The target is a Bacillales protein annotated as TATA-box binding protein, or possibly one domain of it. Its site is a surface of strands bordered by loops, mixing nonpolar patches with charged side chains.

Target sequence: MGKWSGWCVLALLLVMGAVYWMPAQAKEEKPVVTEMMKVLEKTGATGVSVQVRMRTAMGEGLRSEQVKELATKWAQQLEIPFSPSEQSRKHNILAYRTTYTQNGVDLSYEVTGVPKNGAFSVYLVLQLSGNRDSLLYIGQVQETFTNALQSADFIPQISTCIRGLYNVKMGVDQQEGKILSIFGTLQATELERLQDETVVSISGYTPMWESFIALNGQKMNLQVATHRDSHSGTWITVGTPIITVEY

Starting minibinder, 63 residues: MTLEELLKELIRISKNLSEKKTLRFLLRGAKKGEDEKKIINALMMIVFRGEEYADVYKEKFMN

Folding the sequences together gives this model.
Amino acid sequence: MGKWSGWCVLALLLVMGAVYWMPAQAKEEKPVVTEMMKVLEKTGATGVSVQVRMRTAMGEGLRSEQVKELATKWAQQLEIPFSPSEQSRKHNILAYRTTYTQNGVDLSYEVTGVPKNGAFSVYLVLQLSGNRDSLLYIGQVQETFTNALQSADFIPQISTCIRGLYNVKMGVDQQEGKILSIFGTLQATELERLQDETVVSISGYTPMWESFIALNGQKMNLQVATHRDSHSGTWITVGTPIITVEY
Amino acid sequence: MTLEELLKELIRISKNLSEKKTLRFLLRGAKKGEDEKKIINALMMIVFRGEEYADVYKEKFMN
């Protein structure tokens, strides 16, 4: 009689696993980085670089020993192939970091403890950097890390930046035209802009993406900036929810 | 140091127009009485994109 109860429990777990696997896979299969690159390249830019940054709050009130233990544990959980080592930082900040390159992608893993009220607030930061050819691999690694963190009830904040190049030096009107073309394709509304003689930068919101920064009744999840360079032509950077790379 | 004072200082030292725009967006929220925790959470996204911002945040806001 107990054997039959075990079979029922096993069957239920298999069904629940299949349901979780199928809907989650179908809903969130396509990474934002792939769509962002397509949108950028549709404007005539050559895609150059991609960066994904994942920041996760891991807890507060931790002792220094617990920060180190957390850094070691999550390096193992994420299958990071090198042990993170302590880094020197200012202001009594704890940092445990490792970096490596795989399949043309530079990966940085860091656990940081920030002093607060005699203890530490802990953050885990993953950064993936590559070129246009790395796009699919970056998306796969991002999805793997996201799933591992979410399985432990952590929700990473993900920022995505891509850079491209136009082979022509553009004035601010042409730069604006390229940015507004991207806004149009993404059905984005403009929130704010700044410009000077060589740079245009526009912030906005697209309903096509899940993630955003919400303040004062406004949502922002898109920034697009262009920069005319004296030798290279015109650079374009697209970021969500904000641009987190130096241009 | 208040959160508004911190945001104004970060705007002053920033060398990037997109960065200044994001910080001004946060400052407007602070001036309109937005929940300080929401502003700090958004600021922490900026602060932890580089160690330089973490140092400024610690020096000016936490001390």

All structures and binding effects here are computed, not measured in a laboratory. Every mutation is in the binder, and each mutant is compared with the working design, the best so far, which changes only where stated.

Problem: How would you describe the impact of Lys32Ser with Gly50Asp on binding?

Solution: Negligible, by prediction. Ser32 turns a glancing contact with target Asn216 into a hydrogen bond, while loop position 50 still has no stable partner. Binder Ser18 and Ile39 also gain packing, yet these additions bring no clear benefit, and the starting design stays.

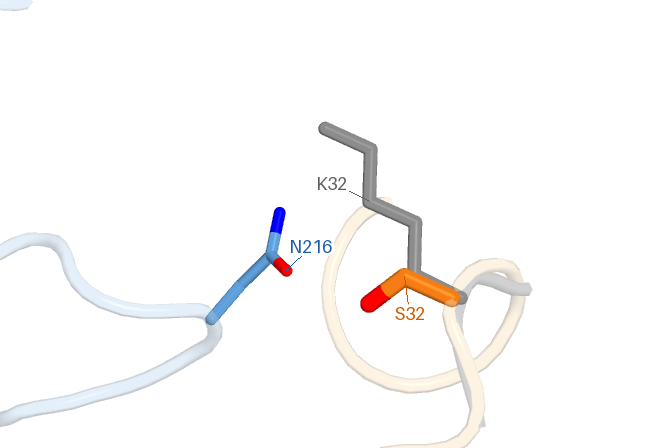
Lys32Ser beside target Asn216, with the old side chain gray, the new one orange and target residues blue. Here and below, any dashes link polar atoms that lie close in one sampled model; the text follows the consensus of the predictions, so the two can differ.

Problem: Up, down, or flat: how does the Leu26Tyr and Glu51Arg mutant affect binding?

Solution: Down, as modelled. Leu26 in helix 2 only grazes target Leu215, and Glu51 in helix 4 has no lasting contact. The mutant cannot be placed reliably, so the contacts leave the loss unexplained.

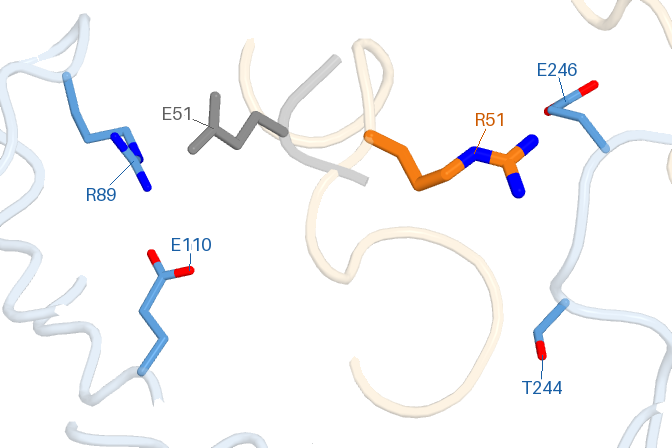
Glu51Arg overlaid on the earlier pose, near target Arg89, Glu110 and Glu246.

Problem: How would binding shift if the binder took on Phe25Met and Lys32His?

Solution: It is predicted to weaken. Phe25 in helix 2 rests against target Leu215, Gln218 and Met220, while binder Lys32 is peripheral. Methionine may fill the ring's space poorly, but the new pose is uncertain and either mutation could be responsible.

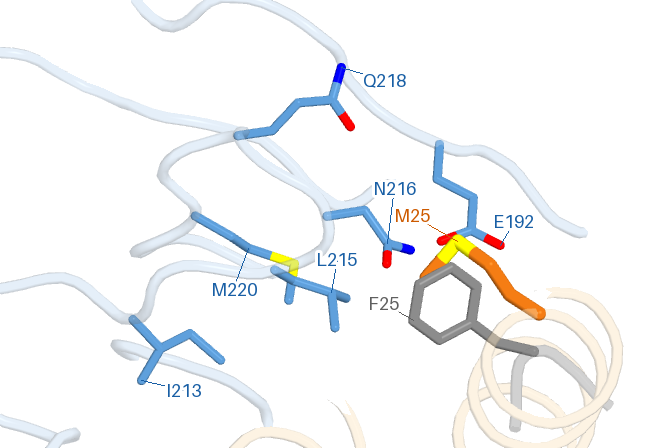
Phe25Met among target Leu215, Gln218 and Met220.

Problem: Does Ser18Asp reduce the binder's affinity for the target?

Solution: Yes, computed affinity decreases. Ser18 in helix 2 lightly touches target Ser201, Gln223, Ala225 and Ile243. No dependable pose emerges for aspartate, whose larger, charged group may be hard to accommodate there.

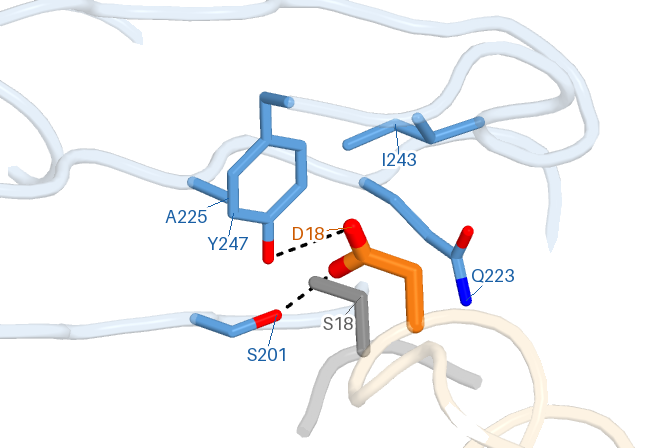
Ser18Asp near target Ser201, Gln223 and Ile243.

Problem: Is Asn16Glu worth making?

Solution: Probably not; binding is predicted to fall. The binder's loop residue Asn16 lies against target Tyr247. Glutamate's placement is unresolved, but its charge could be unwelcome near target Glu246.

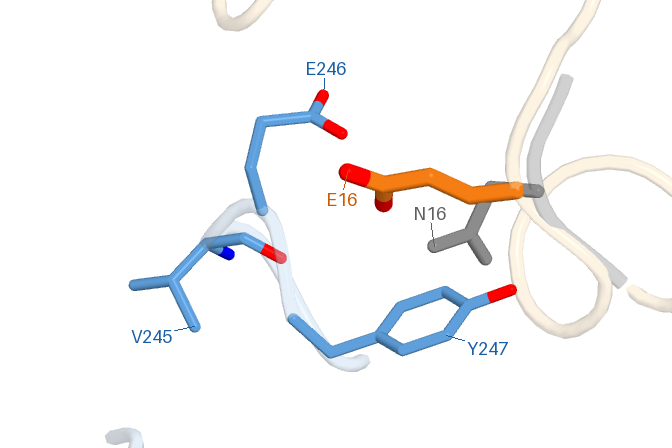
Asn16Glu overlaid on the earlier pose, beside target Glu246 and Tyr247.

Problem: What is the impact of Lys15Leu on binding?

Solution: Negative, by prediction. Lys15 sits in a loop without a persistent target partner, and the mutant has no trustworthy pose. The contacts offer no explanation.

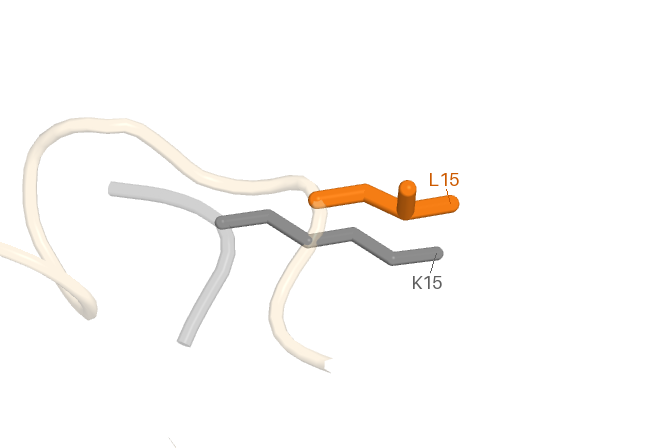
Lys15Leu, with no target residue close enough to draw.

Problem: Does Leu26Lys send binding up, send it down, or leave it flat?

Solution: Down, as computed. Leu26 skims target Leu215, and lysine's position is uncertain. Both mutants that replace this leucine fare worse, suggesting that it supports a nonpolar patch or the binder's own fold.

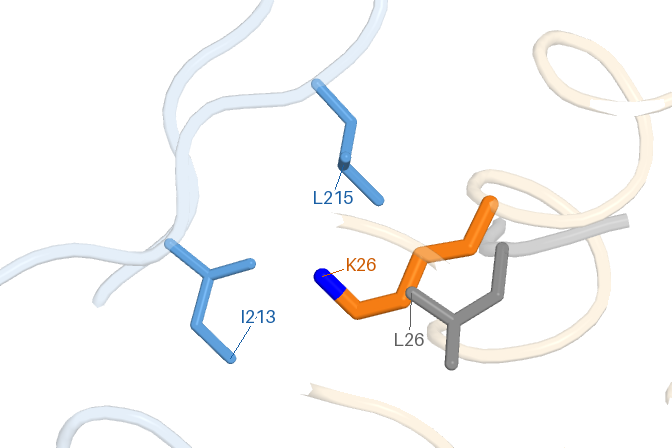
Leu26Lys overlaid on the earlier pose, near target Ile213 and Leu215.

Problem: How would binding shift with Arg49Glu and Asp55Glu?

Solution: It is expected to weaken. Arg49 in helix 3 meets target Thr244 and forms a salt bridge with target Glu246, while Asp55 in helix 4 touches target Lys90. Charge reversal is a plausible cause, though paired mutations and an uncertain pose leave this open.

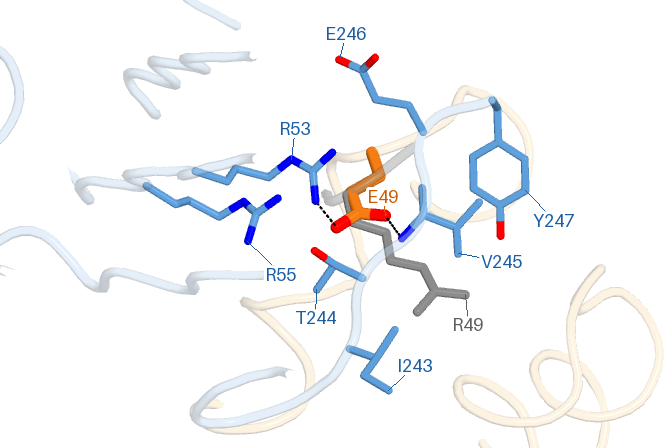
Arg49Glu near target Arg53, Thr244 and Glu246.

Problem: Do Arg28Thr and Glu34Leu reduce affinity?

Solution: Yes, predicted affinity drops. Arg28 pairs with target Glu192, and Glu34 lies against target Leu215 while hydrogen bonding to the backbone of target Asn216. The mutant's pose is unclear, but threonine cannot form that salt bridge, nor leucine's side chain that hydrogen bond.

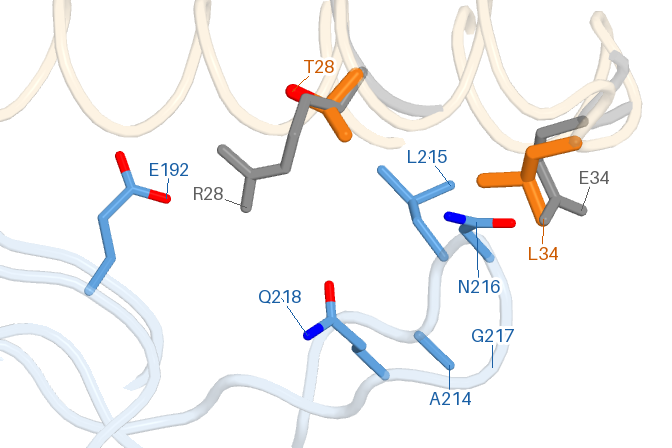
Arg28Thr and Glu34Leu overlaid on the earlier pose, near target Glu192, Leu215 and Asn216.

Problem: Is Phe25Ser with Ile46Tyr worth it?

Solution: Probably not; weaker binding is predicted. Serine removes the ring that meets target Leu215 and Met220, and tyrosine adds bulk in helix 3 where Ile46 brushes target Ile242. Either might hurt, and no reliable pose is available.

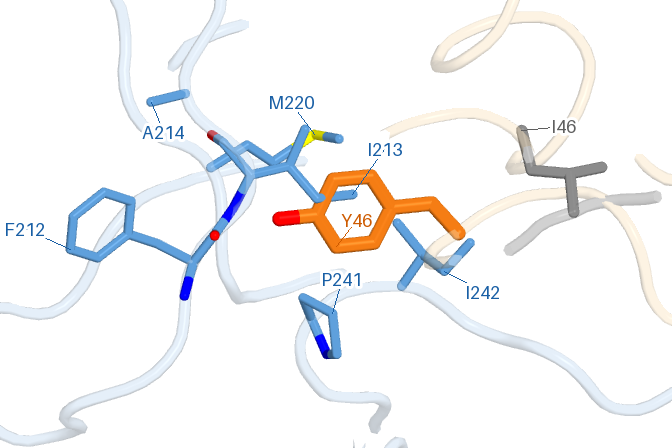
Ile46Tyr overlaid on the earlier pose, near target Ile213, Pro241 and Ile242.

Problem: How would you describe the impact of Phe48Glu with Gly50Asn?

Solution: Strongly positive, by prediction. Phe48 in helix 3 offers only a backbone hydrogen bond to target Arg53, whereas Glu48 forms salt bridges with target Arg53 and Arg55. Position 50 remains unengaged. The pose shifts, bringing binder Ser18 to target Ile243 and Tyr247, and binder Lys20 to target Leu194. Charge matching is the likely reason, although neither mutation is isolated. Both enter the working design.

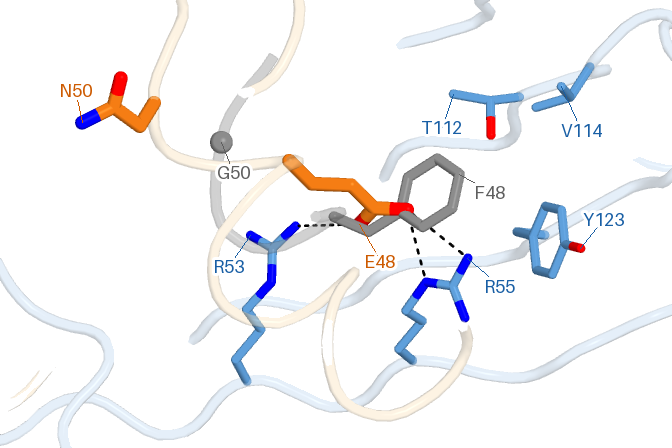
Phe48Glu and Gly50Asn with target Arg53 and Arg55.

Problem: Up, down, or flat: how do Glu48Phe and Arg49Glu affect binding?

Solution: Down, as modelled. The restored Phe48 finds no stable contact. Glu49 takes over the salt bridges to target Arg53 and Arg55 but loses arginine's hydrogen bond to target Gln127. Moving the acid along by one position apparently does not replace the Glu48 and Arg49 pair.

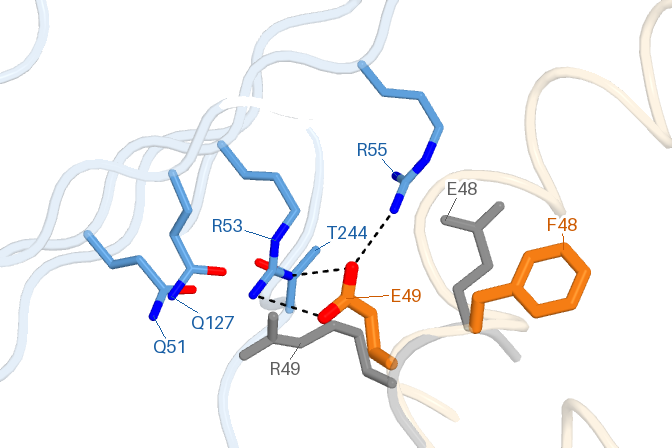
Glu48Phe and Arg49Glu near target Arg53, Arg55 and Gln127.

Problem: How would binding shift if the binder took on Lys21Arg and Phe25Val?

Solution: It is predicted to weaken sharply. Lys21 in helix 2 lies along target Glu192, Arg193 and Leu194 and hydrogen bonds to target Ser201 and Ser203. Arginine may crowd that spot, or valine may underfill Phe25's space; the mutant cannot be positioned well enough to tell.

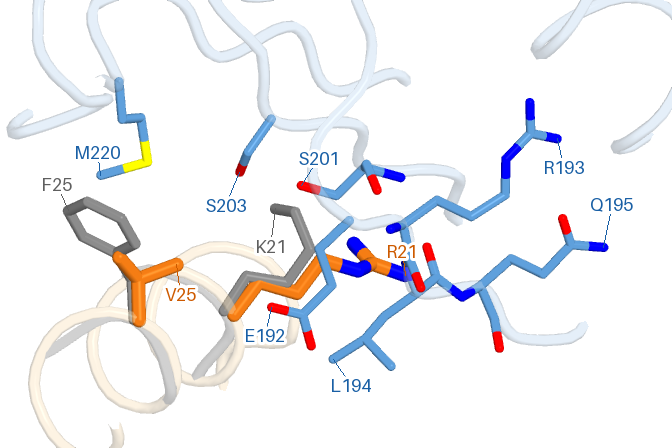
Lys21Arg and Phe25Val overlaid on the earlier pose, near target Glu192, Ser201 and Met220.

Problem: Does Arg49Glu alone reduce affinity?

Solution: Yes, computed affinity decreases. Arg49 sits close to the like-charged target Arg53, but it also lies against that residue and hydrogen bonds to target Gln127. Glu49 holds no lasting contact, perhaps because binder Glu48 already occupies the target's arginines.

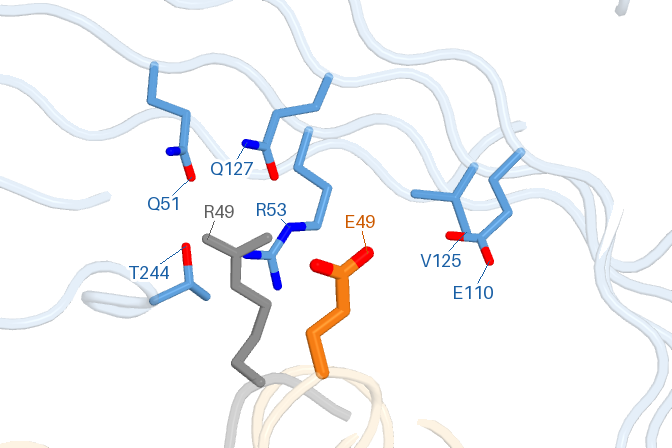
Arg49Glu near target Gln51, Arg53 and Gln127.

Problem: Is Gly29Ser worth making?

Solution: Probably not; binding is predicted to fall. Gly29 in helix 2 just reaches target Asn216. Serine gains contact with target Leu215, but binder Ser18, Lys20 and Lys21 lose packing with target Ile243, Leu194 and Ser203, respectively. Even this small side chain may nudge the helix aside.

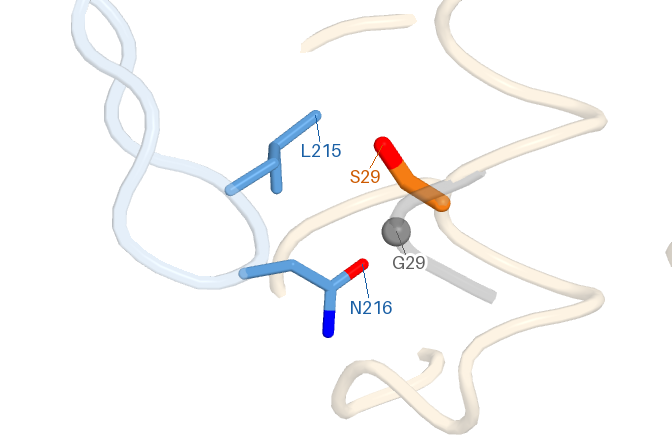
Gly29Ser beside target Leu215 and Asn216.

Problem: What impact does Phe25Glu have on binding?

Solution: Strongly negative, by prediction. The ring's contacts with target Leu215, Gln218 and Met220 give way to an unresolved pose. This mutant isolates position 25 and, consistent with the methionine, serine and valine mutants, suggests that the patch needs a large nonpolar ring.

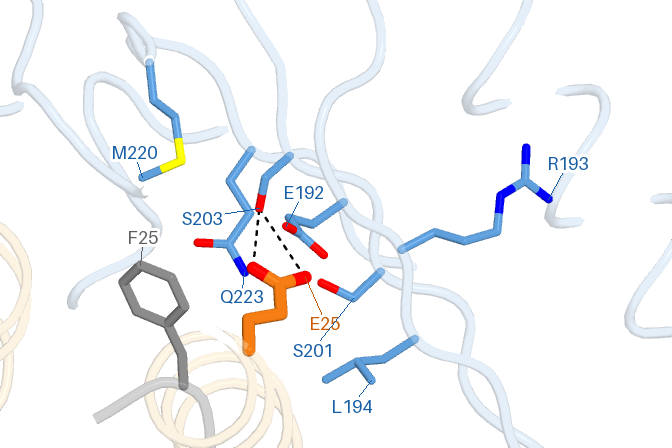
Phe25Glu near target Glu192, Met220 and Gln223.

Problem: Up, down, or flat: how does Lys58Tyr affect binding?

Solution: Up, by a large computed margin. Lys58 in helix 4 touches only target His91, while tyrosine also reaches target Ile93 and Val114. Its broad ring probably covers these nonpolar side chains better. Binder Met45 gains packing with target Ile213, and binder Arg49 a hydrogen bond to target Thr244. Tyr58 joins the working design.

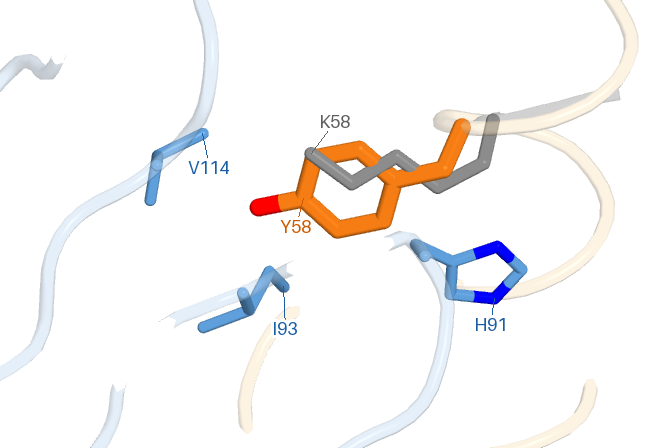
Lys58Tyr with target His91, Ile93 and Val114.

Problem: How would binding shift with Lys21Ile?

Solution: It is predicted to strengthen. Isoleucine gives up lysine's hydrogen bonds to target Ser201 and Ser203 but still sits against target Glu192, Arg193, Leu194 and Ser201. It may supply that packing without the cost of burying a charge. Binder Arg24 now leans on target Glu192, while binder Ile46 loses packing with target Ile242. The mutation is kept.

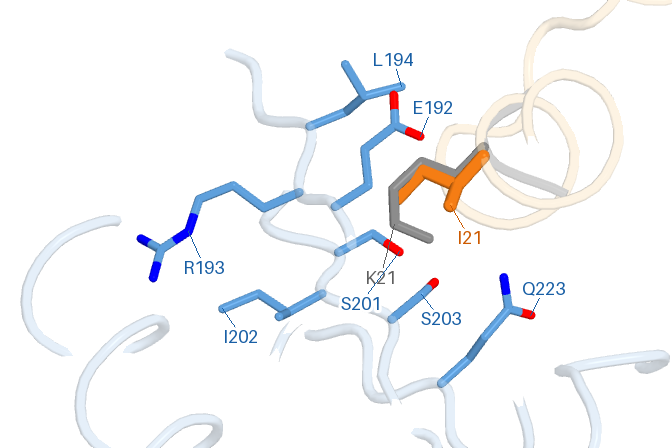
Lys21Ile among target Glu192, Leu194, Ser201 and Ser203.

The best design overall carries Lys21Ile, Phe48Glu, Gly50Asn and Lys58Tyr. It is predicted to bind far better than the start, with a confidently modelled interface.

Final sequence: MTLEELLKELIRISKNLSEKITLRFLLRGAKKGEDEKKIINALMMIVERNEEYADVYYEKFMN

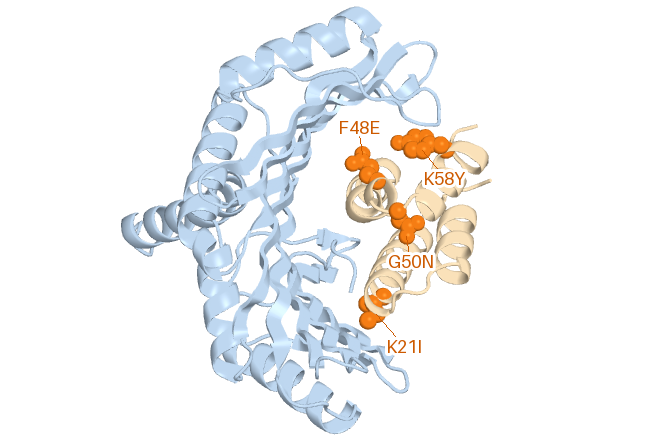
The final complex, with the target pale blue, the binder pale orange and side chains that differ from the start as orange spheres.

The predictions favor a binder with well-fitted nonpolar anchors: isoleucine at 21 against target Leu194, phenylalanine at 25 against target Leu215 and Met220, and tyrosine at 58 over target His91, Ile93 and Val114. They also favor an acid at 48 facing target Arg53 and Arg55, beside an arginine at 49 that hydrogen bonds to target Gln51, Gln127 and Thr244. Binder Asn16, Ser18, Arg28 and Glu34 supply supporting polar contacts.

They disfavor removing the ring at 25, placing acids at 16, 18 or 49, and enlarging Gly29. Binder Lys15 and Leu26 also seem best kept, despite having little or no contact with the target.